# Reading a nanobody interface, mutation by mutation

The target is a plasmid stabilization system protein from Gracilinema caldarium, or possibly one domain of it. Its site combines a helical surface with a neighbouring strand.

Target sequence: MNRDIVWSLDASDEFVEIILYITEHSGNNVARTIYEKIIKKIENLVDFPAIGRKVPELESVGNTEYYEIIESPWRIIYRYTENEVYIVSIIDGRRNIEEILYKKIIKGKIW

Starting nanobody: QVQLQESGGGLVQPGGSLRLSCAASGTTLRSPAIGWYRQAPGKERELVASILRYGLKIYAESVEGRFTISRDNVKNTLYLQMNSLKPEDTAMYYCRDFRTASWGQGTQVTVSS

Computed backbone of the complex, before any changes:
């Protein structure tokens, strides 16, 4: 069964920022490689949405509906239904993830 | 659901040019990228060029300097200008919007003498 991929505005902007940063600091070839790796991992969720793990920082506060896959150092946070994979955020795992996620909860972007 | 229709392919001699078009229907909101992929016989699909939100462009190394991706937001149309075409550019070309996992029928580009 094919699922649609739905990108939140946050995830869309975060992806662009990641690729722009890599382009500026590491060049177009590296940026293309990272672009393709992230996209391929997200596409795999269409058929295998349960392959990710529960997000530990959200699970610790009782939220078990969000999953993550990792293209190091980036954590790709998502949820899914029978018909959709919803890409919530793409976050550099070296940053303070708890603060970032809690800000999203406060703004109603994650629940 | 987003629907994409590719056009502009054809037969061209080495060194020639083609311009591919991709007409999009449906909303374009929330997509981080739209781009062109190609698939040669017996090979996997590969990225050719992508344009991200706010205009960042990414090209495959094999086409950089020869191909130009562009987007007309008024017409909601993606273009691929292909110059200095080579036999190895022969492939079925697809446009892709990351709001969908589906692929269209594509448009064939054949470069031969």
């Amino acid at each position: 069964m094919n699922r649609d991929i739905v990108w939140s505005l946050d995830a869309s902007d975060e992806f662009v920022e990641i690729i722009l940063y890599i382009t500026e600091h590491s060049g177009n070839n590296v940026a293309r490689t990272i672009y393709e790796k992230i996209i391929k991992k997200i596409e795999n969720l269409v058929d295998f949405p349960a392959i990710g793990r529960k997000v530990p920082e959200l699970e610790s506060v009782g939220n078990t509906e969000y999953y993550e896959i990792i293209e190091s150092p980036w954590r790709i946070i998502y949820r899914y239904t029978e018909n959709e994979v919803y890409i919530v955020s793409i976050i550099d795992g070296r940053r303070n993830i708890e603060e970032i996620l809690y800000k999203k909860i406060i703004k109603g972007k994650i629940w | 659901q987003v629907q994409l229709q590719e056009s502009g392919g054809g037969l061209v001699q080495p060194g020639g040019s083609l311009r591919l078009s991709c007409a999009a229907s449906g909303t374009t909101l929330r997509s981080p990228a739209i781009g062109w992929y190609r698939q040669a016989p017996g090979k996997e699909r590969e990225l050719v060029a992508s344009i991200l939100r706010y205009g960042l462009k990414i090209y495959a190394e094999s086409v950089e300097g020869r191909f130009t991706i562009s987007r007309d937001n008024v017409k909601n149309t993606l273009y691929l200008q292909m110059n200095s075409l080579k036999p190895e550019d022969t492939a079925m070309y697809y446009c892709r919007d990351f709001r969908t996992a589906s692929w269209g029928q594509g448009t064939q580009v054949t470069v031969s003498s």

Numbering runs sequentially along each chain, without an antibody scheme. Every structure and every verdict on binding here is computed, not measured. Each round mutates the reference, the best design so far, so mutated residues always belong to the binder.

## 1. Ile58Met/Phe98Trp/Ala101Tyr

In CDR2, Ile58 rests on target Ile19, Arg32 and Tyr35. In CDR3, Phe98 meets target Trp7, Tyr35 and Ile39, and Ala101 touches Val46. Is there room for longer side chains?

The variant is less likely to bind, by the model, and has no reliable pose. Crowding is one possible cause.

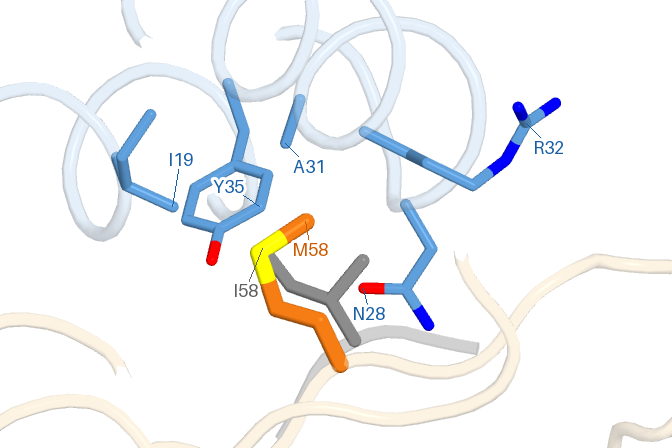
Ile58Met near Ile19, Arg32 and Tyr35, with the old side chain gray, the new one orange and target residues blue. Each close-up shows one of several predicted models, with close polar atoms joined by dashes; the discussion ignores those that don't recur across predictions.

## 2. Pro32Tyr/Arg53Ser/Ala101Met

CDR1's Pro32 lies against target Trp7, Ser12 and Phe15, CDR2's Arg53 forms a salt bridge with Asp13, and Ala101 touches Val46. What happens when all three change?

This is expected to hurt, and no dependable complex emerges. Serine cannot replace Arg53's charge, which may contribute.

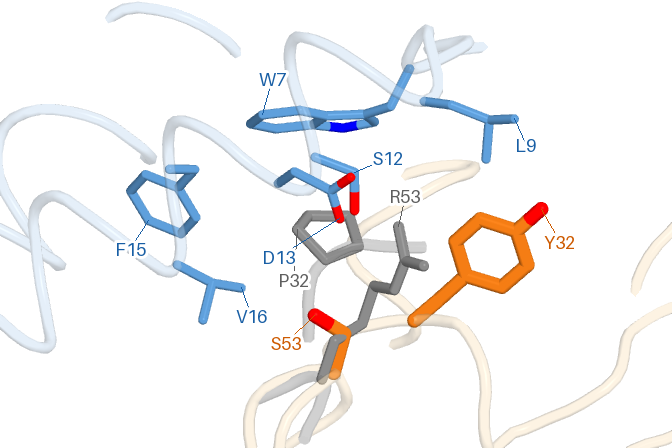
Pro32Tyr/Arg53Ser laid onto the earlier pose, near target Trp7, Asp13 and Phe15.

## 3. Tyr54Asn/Ile58Leu/Phe98Asp

CDR2's Tyr54 hydrogen-bonds to target Asp13, while Ile58 and Phe98 both pack against Tyr35. Can two aromatic rings give way to small polar groups?

By the model, binding becomes far more likely, and this variant is now the reference. Asn54 touches target Val16, and Leu58 keeps Tyr35. Asp98 retains the Trp7 backbone hydrogen bond and Ile39 contact while adding a hydrogen bond to Tyr35. Binder Arg99 also pairs backbone to backbone with Trp7. These bonds may anchor CDR3, though no mutation can be credited alone.

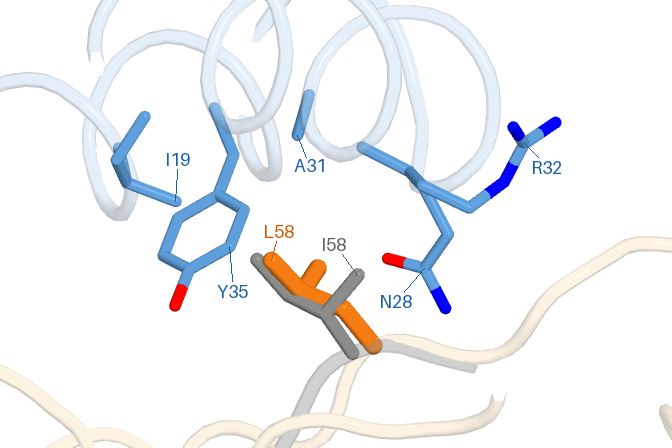
Ile58Leu beside target Ile19, Arg32 and Tyr35.

## 4. Arg53Leu/Tyr59Ser/Asp98Arg

Arg53 pairs with target Asp13, the backbone of CDR2's Tyr59 bonds to Arg32, and Asp98 bonds to Trp7 and Tyr35. How does rearranging the charges play out?

It is expected to hurt badly, leaving no trustworthy pose. Leucine cannot form the salt bridge, and arginine may suit Tyr35's surroundings poorly.

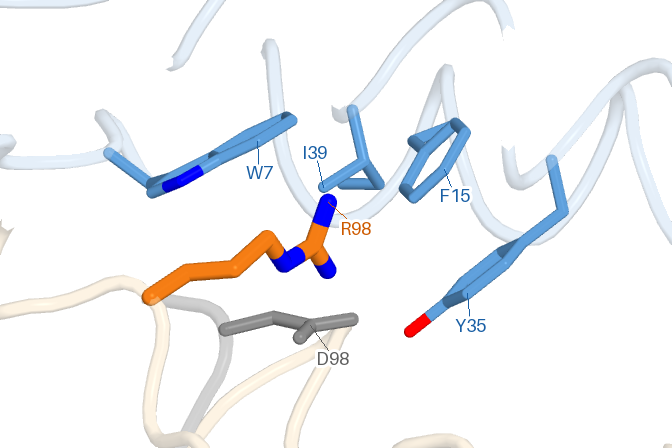
Asp98Arg near target Trp7, Tyr35 and Ile39.

## 5. Leu52Ser/Leu58Pro/Thr100Val

CDR2's Leu52 covers target Val16 and Ile19, Leu58 meets Tyr35, and CDR3's Thr100 grazes Ile5. Are the leucines replaceable?

The model finds this variant much less likely to bind and cannot place it reliably. Serine offers little hydrophobic surface, and proline may distort CDR2.

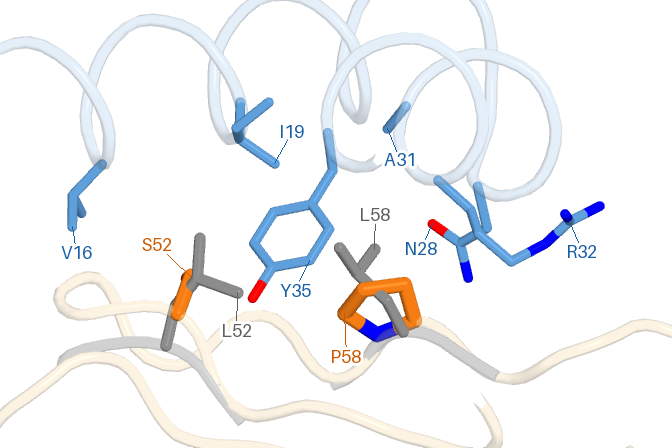
Leu52Ser/Leu58Pro laid onto the earlier pose, near target Val16, Ile19 and Tyr35.

## 6. Pro32Gly/Arg96Gly/Thr100Val

Pro32 contacts target Trp7, Ser12 and Phe15, CDR3's Arg96 pairs with Glu43, and Thr100 skims Ile5. What does added flexibility do?

A steep drop in the predicted chance of binding follows, with no settled pose. The glycines remove packing surface and a charge, and may loosen both loops.

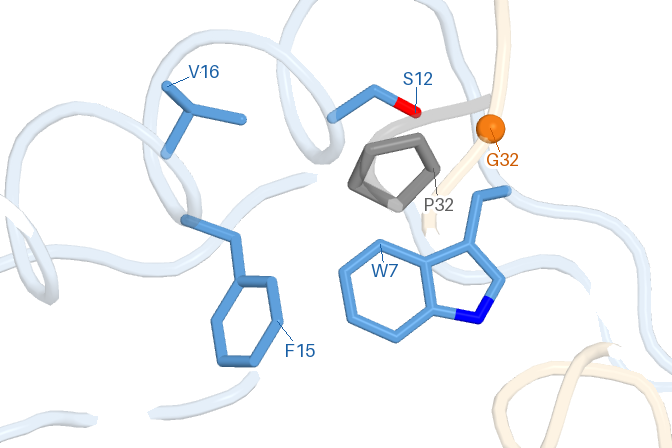
Pro32Gly laid onto the earlier pose, near target Trp7, Ser12 and Phe15.

## 7. Pro32Thr/Ala33Leu/Thr100Ser

Beside Pro32 and its Trp7, Ser12 and Phe15 contacts, Ala33 touches target Tyr35. Thr100 only brushes Ile5. What if CDR1's bulk moves along one position?

The change is expected to hurt greatly. Leu33 additionally reaches Trp7 and Phe15, but Thr32 makes no lasting contact and Ser100 remains marginal. Binder Asp98 and Arg99 lose backbone bonds to Trp7, suggesting that the reshaped CDR1 disturbs CDR3.

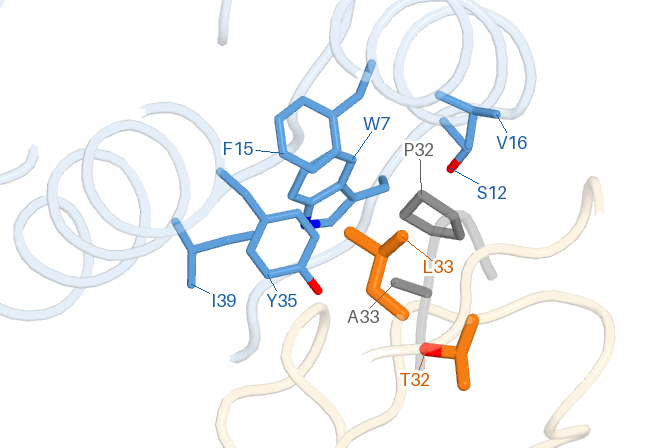
Pro32Thr/Ala33Leu near target Trp7, Phe15 and Tyr35.

## 8. Leu52Arg/Arg53Tyr/Arg99Met

Leu52 sits on target Val16 and Ile19, Arg53 pairs with Asp13, and Arg99 bonds to and packs against Trp7. Can CDR2's positive charge move next door?

By the model, this version is far less likely to bind, and its placement is uncertain. A charge facing the hydrophobic Val16 and Ile19 could be costly.

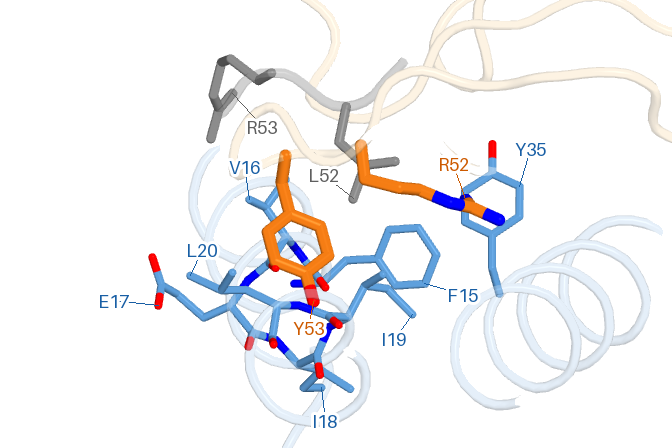
Leu52Arg/Arg53Tyr laid onto the earlier pose, near target Val16, Ile19 and Leu20.

## 9. Arg30His/Arg53Tyr/Arg96Tyr

CDR1's Arg30 leans on target Leu9, while Arg53 and Arg96 pair with Asp13 and Glu43. Can rings stand in for arginines?

The exchange is expected to hurt. His30 keeps Leu9 and adds a backbone bond to Ser12, while Tyr53 and Tyr96 hydrogen-bond to Asp13 and Tyr35 respectively. These bonds apparently cannot offset the lost salt bridges and binder Arg99's weakened hold on Trp7.

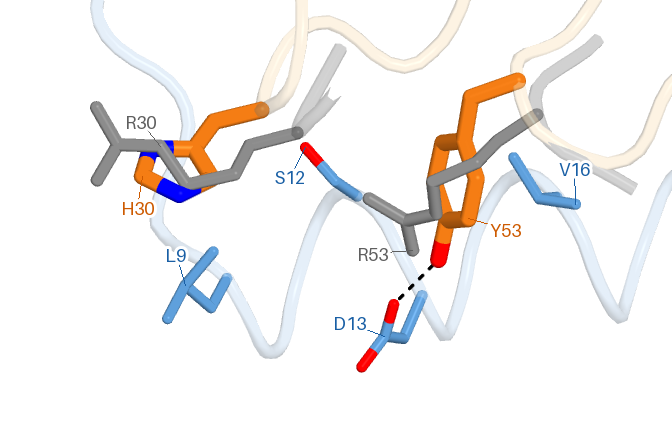
Arg30His/Arg53Tyr near target Leu9, Ser12 and Asp13.

## 10. Arg30Ser/Leu52Ile/Asp98Tyr

Arg30 touches target Leu9, Leu52 covers Val16 and Ile19, and Asp98 bonds to Trp7 and Tyr35. How does a ring at 98 fare now?

Binding looks much less likely to the model, which finds no convincing pose. Losing aspartate may matter, but the starting design accommodated phenylalanine here, so bulk alone is an incomplete explanation.

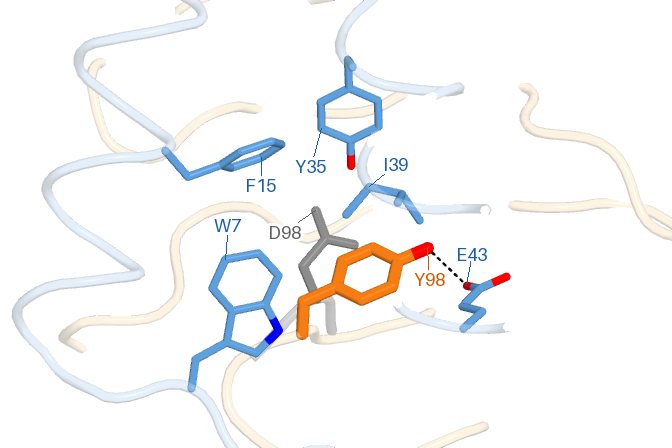
Asp98Tyr near target Trp7, Tyr35 and Ile39.

## 11. Leu52Pro/Asn54Ala/Arg99Ser

Leu52 and Asn54 share target Val16, and Arg99 holds Trp7. Will shorter side chains serve?

The variant is less likely to bind, by the model. Pro52 touches Tyr35 instead of Val16 and Ile19, Ala54 has no steady partner, and Ser99 merely grazes Asp4 and Ile5. Thinner coverage of both helix and strand probably contributes.

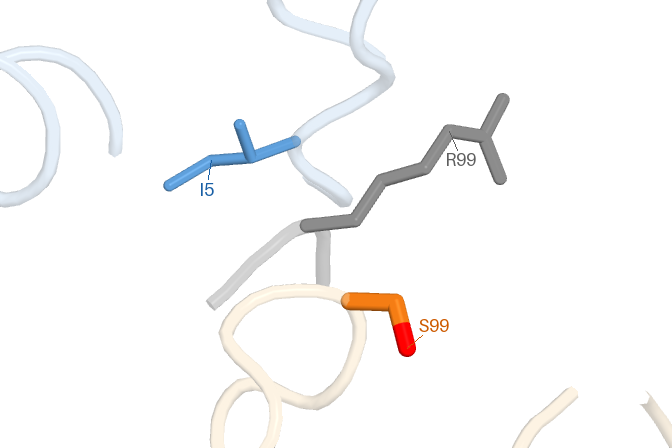
Arg99Ser near target Ile5, with the old binder laid onto the new pose.

## 12. Pro32Gln/Ser50Gly/Arg99Ser

Pro32 meets target Trp7, Ser12 and Phe15, CDR2's Ser50 hydrogen-bonds to Tyr35, and Arg99 lies along Trp7. What comes of redistributing the polar groups?

These mutations are expected to hurt considerably. Gln32 gains a hydrogen bond to Ser12 but leaves Phe15, Gly50 loses Tyr35, and Ser99 keeps only a backbone bond to Trp7. Reduced contact with these aromatic residues is a plausible cause.

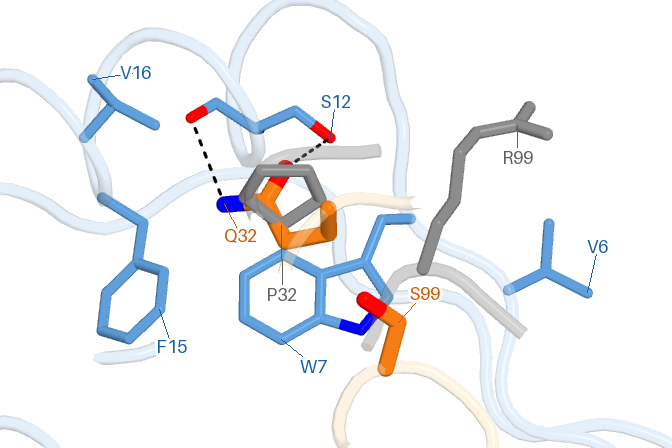
Pro32Gln/Arg99Ser near target Trp7, Ser12 and Phe15.

## 13. Arg99Phe/Thr100Ser/Ala101Leu

Arg99 engages target Trp7, Ala101 now rests on Ile5, and Thr100 hardly reaches that residue. What does a more hydrophobic CDR3 bring?

It is expected to help, and the variant becomes the reference. Phe99 keeps a backbone bond to Trp7 and packs against Trp7, Ser12 and Phe15, while binder Pro32 gives up both aromatic contacts. Leu101 spans Ile5 and Glu43, and Ser100 stays peripheral. Fuller hydrophobic packing may explain the combined gain.

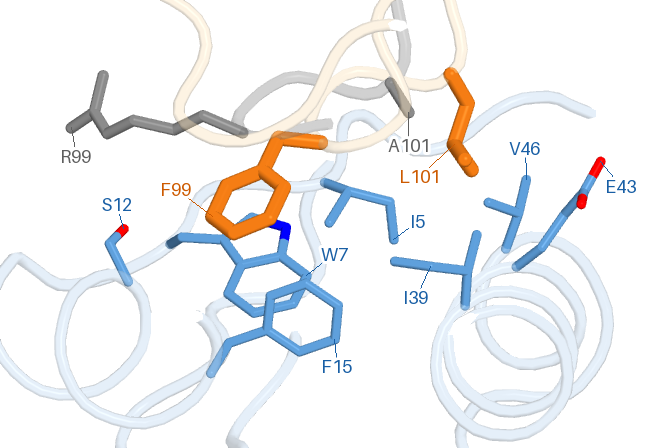
Arg99Phe/Ala101Leu near target Ile5, Trp7, Phe15 and Glu43.

## 14. Ala33Leu/Lys57His/Leu58Ile

Ala33 touches target Tyr35, CDR2's Lys57 grazes Asn28, and Leu58 now contacts Ile19, Arg32 and Tyr35. How much do these changes in shape matter?

By the model, the variant is far less likely to bind. Leu33 adds Phe15 while binder Phe99 loses it, Ile58 lets go of Tyr35, and His57 remains marginal. As in round 7, leucine at 33 may compete with CDR3 for space.

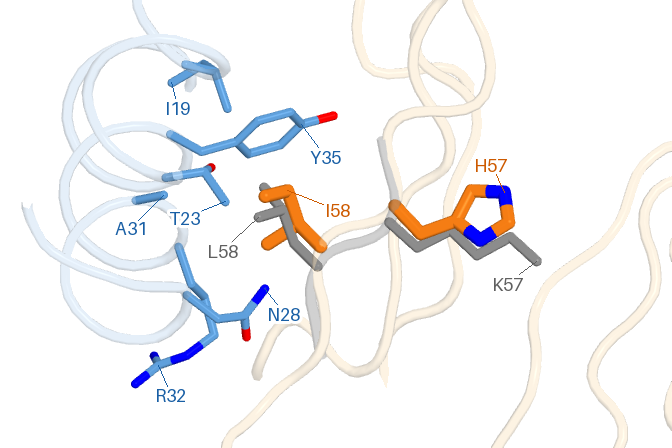
Lys57His/Leu58Ile near target Asn28, Arg32 and Tyr35.

## 15. Lys57Tyr/Leu58Asp/Phe99Ser

Lys57 skims target Asn28, Leu58 lies against Ile19, Arg32 and Tyr35, and Phe99 meets Trp7, Ser12 and Phe15. Is an acid near Arg32 worth the trade?

The set is expected to hurt severely. Asp58 does form a salt bridge with Arg32, but the pose shifts, Tyr57 has no stable contact, and Ser99 scarcely touches the strand. Binder Leu47 and Ser50 also lose packing against Tyr35. The new charge pair seems a poor substitute for hydrophobic contact.

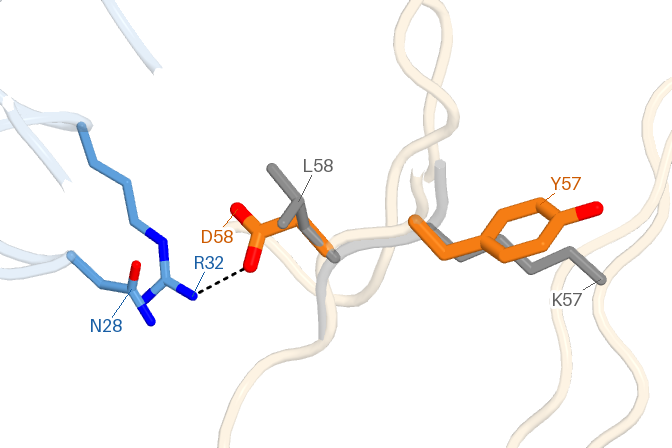
Lys57Tyr/Leu58Asp near target Asn28 and Arg32, with the old binder laid onto the new pose.

## 16. Ala33Phe/Leu56Ser/Phe99Arg

Ala33 meets target Tyr35, CDR2's Leu56 covers Ile19 and Thr23, and Phe99 packs on Trp7, Ser12 and Phe15. Can the ring move from 99 to 33?

The model rates binding much less likely and offers no secure pose. Arginine served at 99 earlier, so crowding at 33 or lost packing at 56 may matter more.

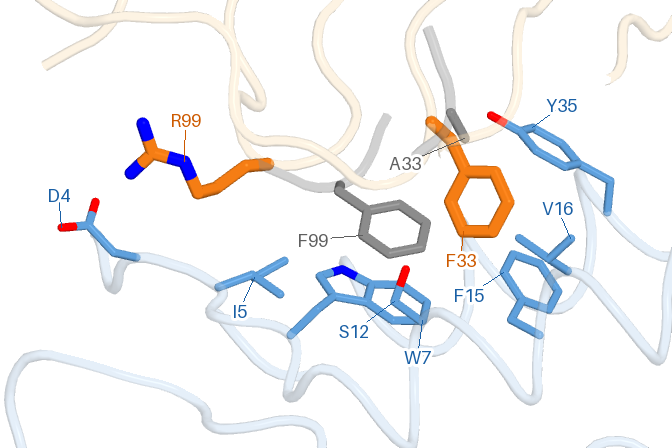
Ala33Phe/Phe99Arg near target Trp7, Phe15 and Tyr35.

## What this target wants

The best design comes from round 13 and carries Tyr54Asn/Ile58Leu/Phe98Asp/Arg99Phe/Thr100Ser/Ala101Leu. Its predicted interface is confident, and by the model it is far more likely to bind than the start.

Final sequence: QVQLQESGGGLVQPGGSLRLSCAASGTTLRSPAIGWYRQAPGKERELVASILRNGLKLYAESVEGRFTISRDNVKNTLYLQMNSLKPEDTAMYYCRDDFSLSWGQGTQVTVSS

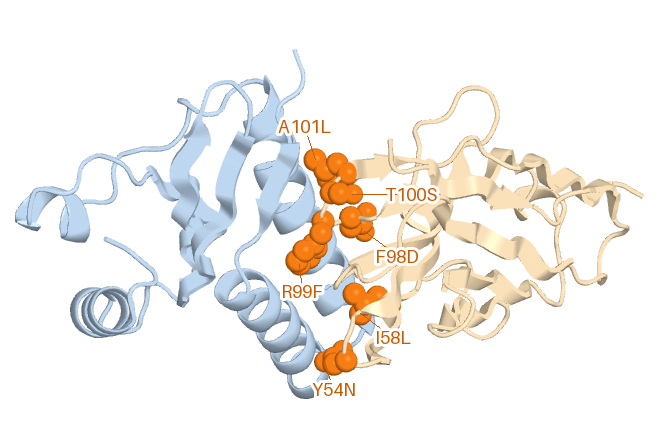
The final complex, with the target pale blue, the binder pale orange and side chains changed from the start as orange spheres.

Because mutations came in groups, individual preferences remain inferences. The predictions favor leucines at binder positions 47, 52, 56 and 58, covering the helical surface around target Val16, Ile19 and Tyr35. Small Ala33 and Ser50 fit against Tyr35, and Asp98 hydrogen-bonds to it. By the strand, they favor a backbone bond to target Trp7, an aromatic at 99 that also reaches Phe15, and leucine at 101 against Ile5. Binder Arg53 and Arg96 supply the positive charges for target Asp13 and Glu43.

The predictions argue against enlarging Ala33, replacing Pro32, shrinking position 99 to serine, giving up either salt bridge, or putting polar groups or proline in place of the CDR2 leucines.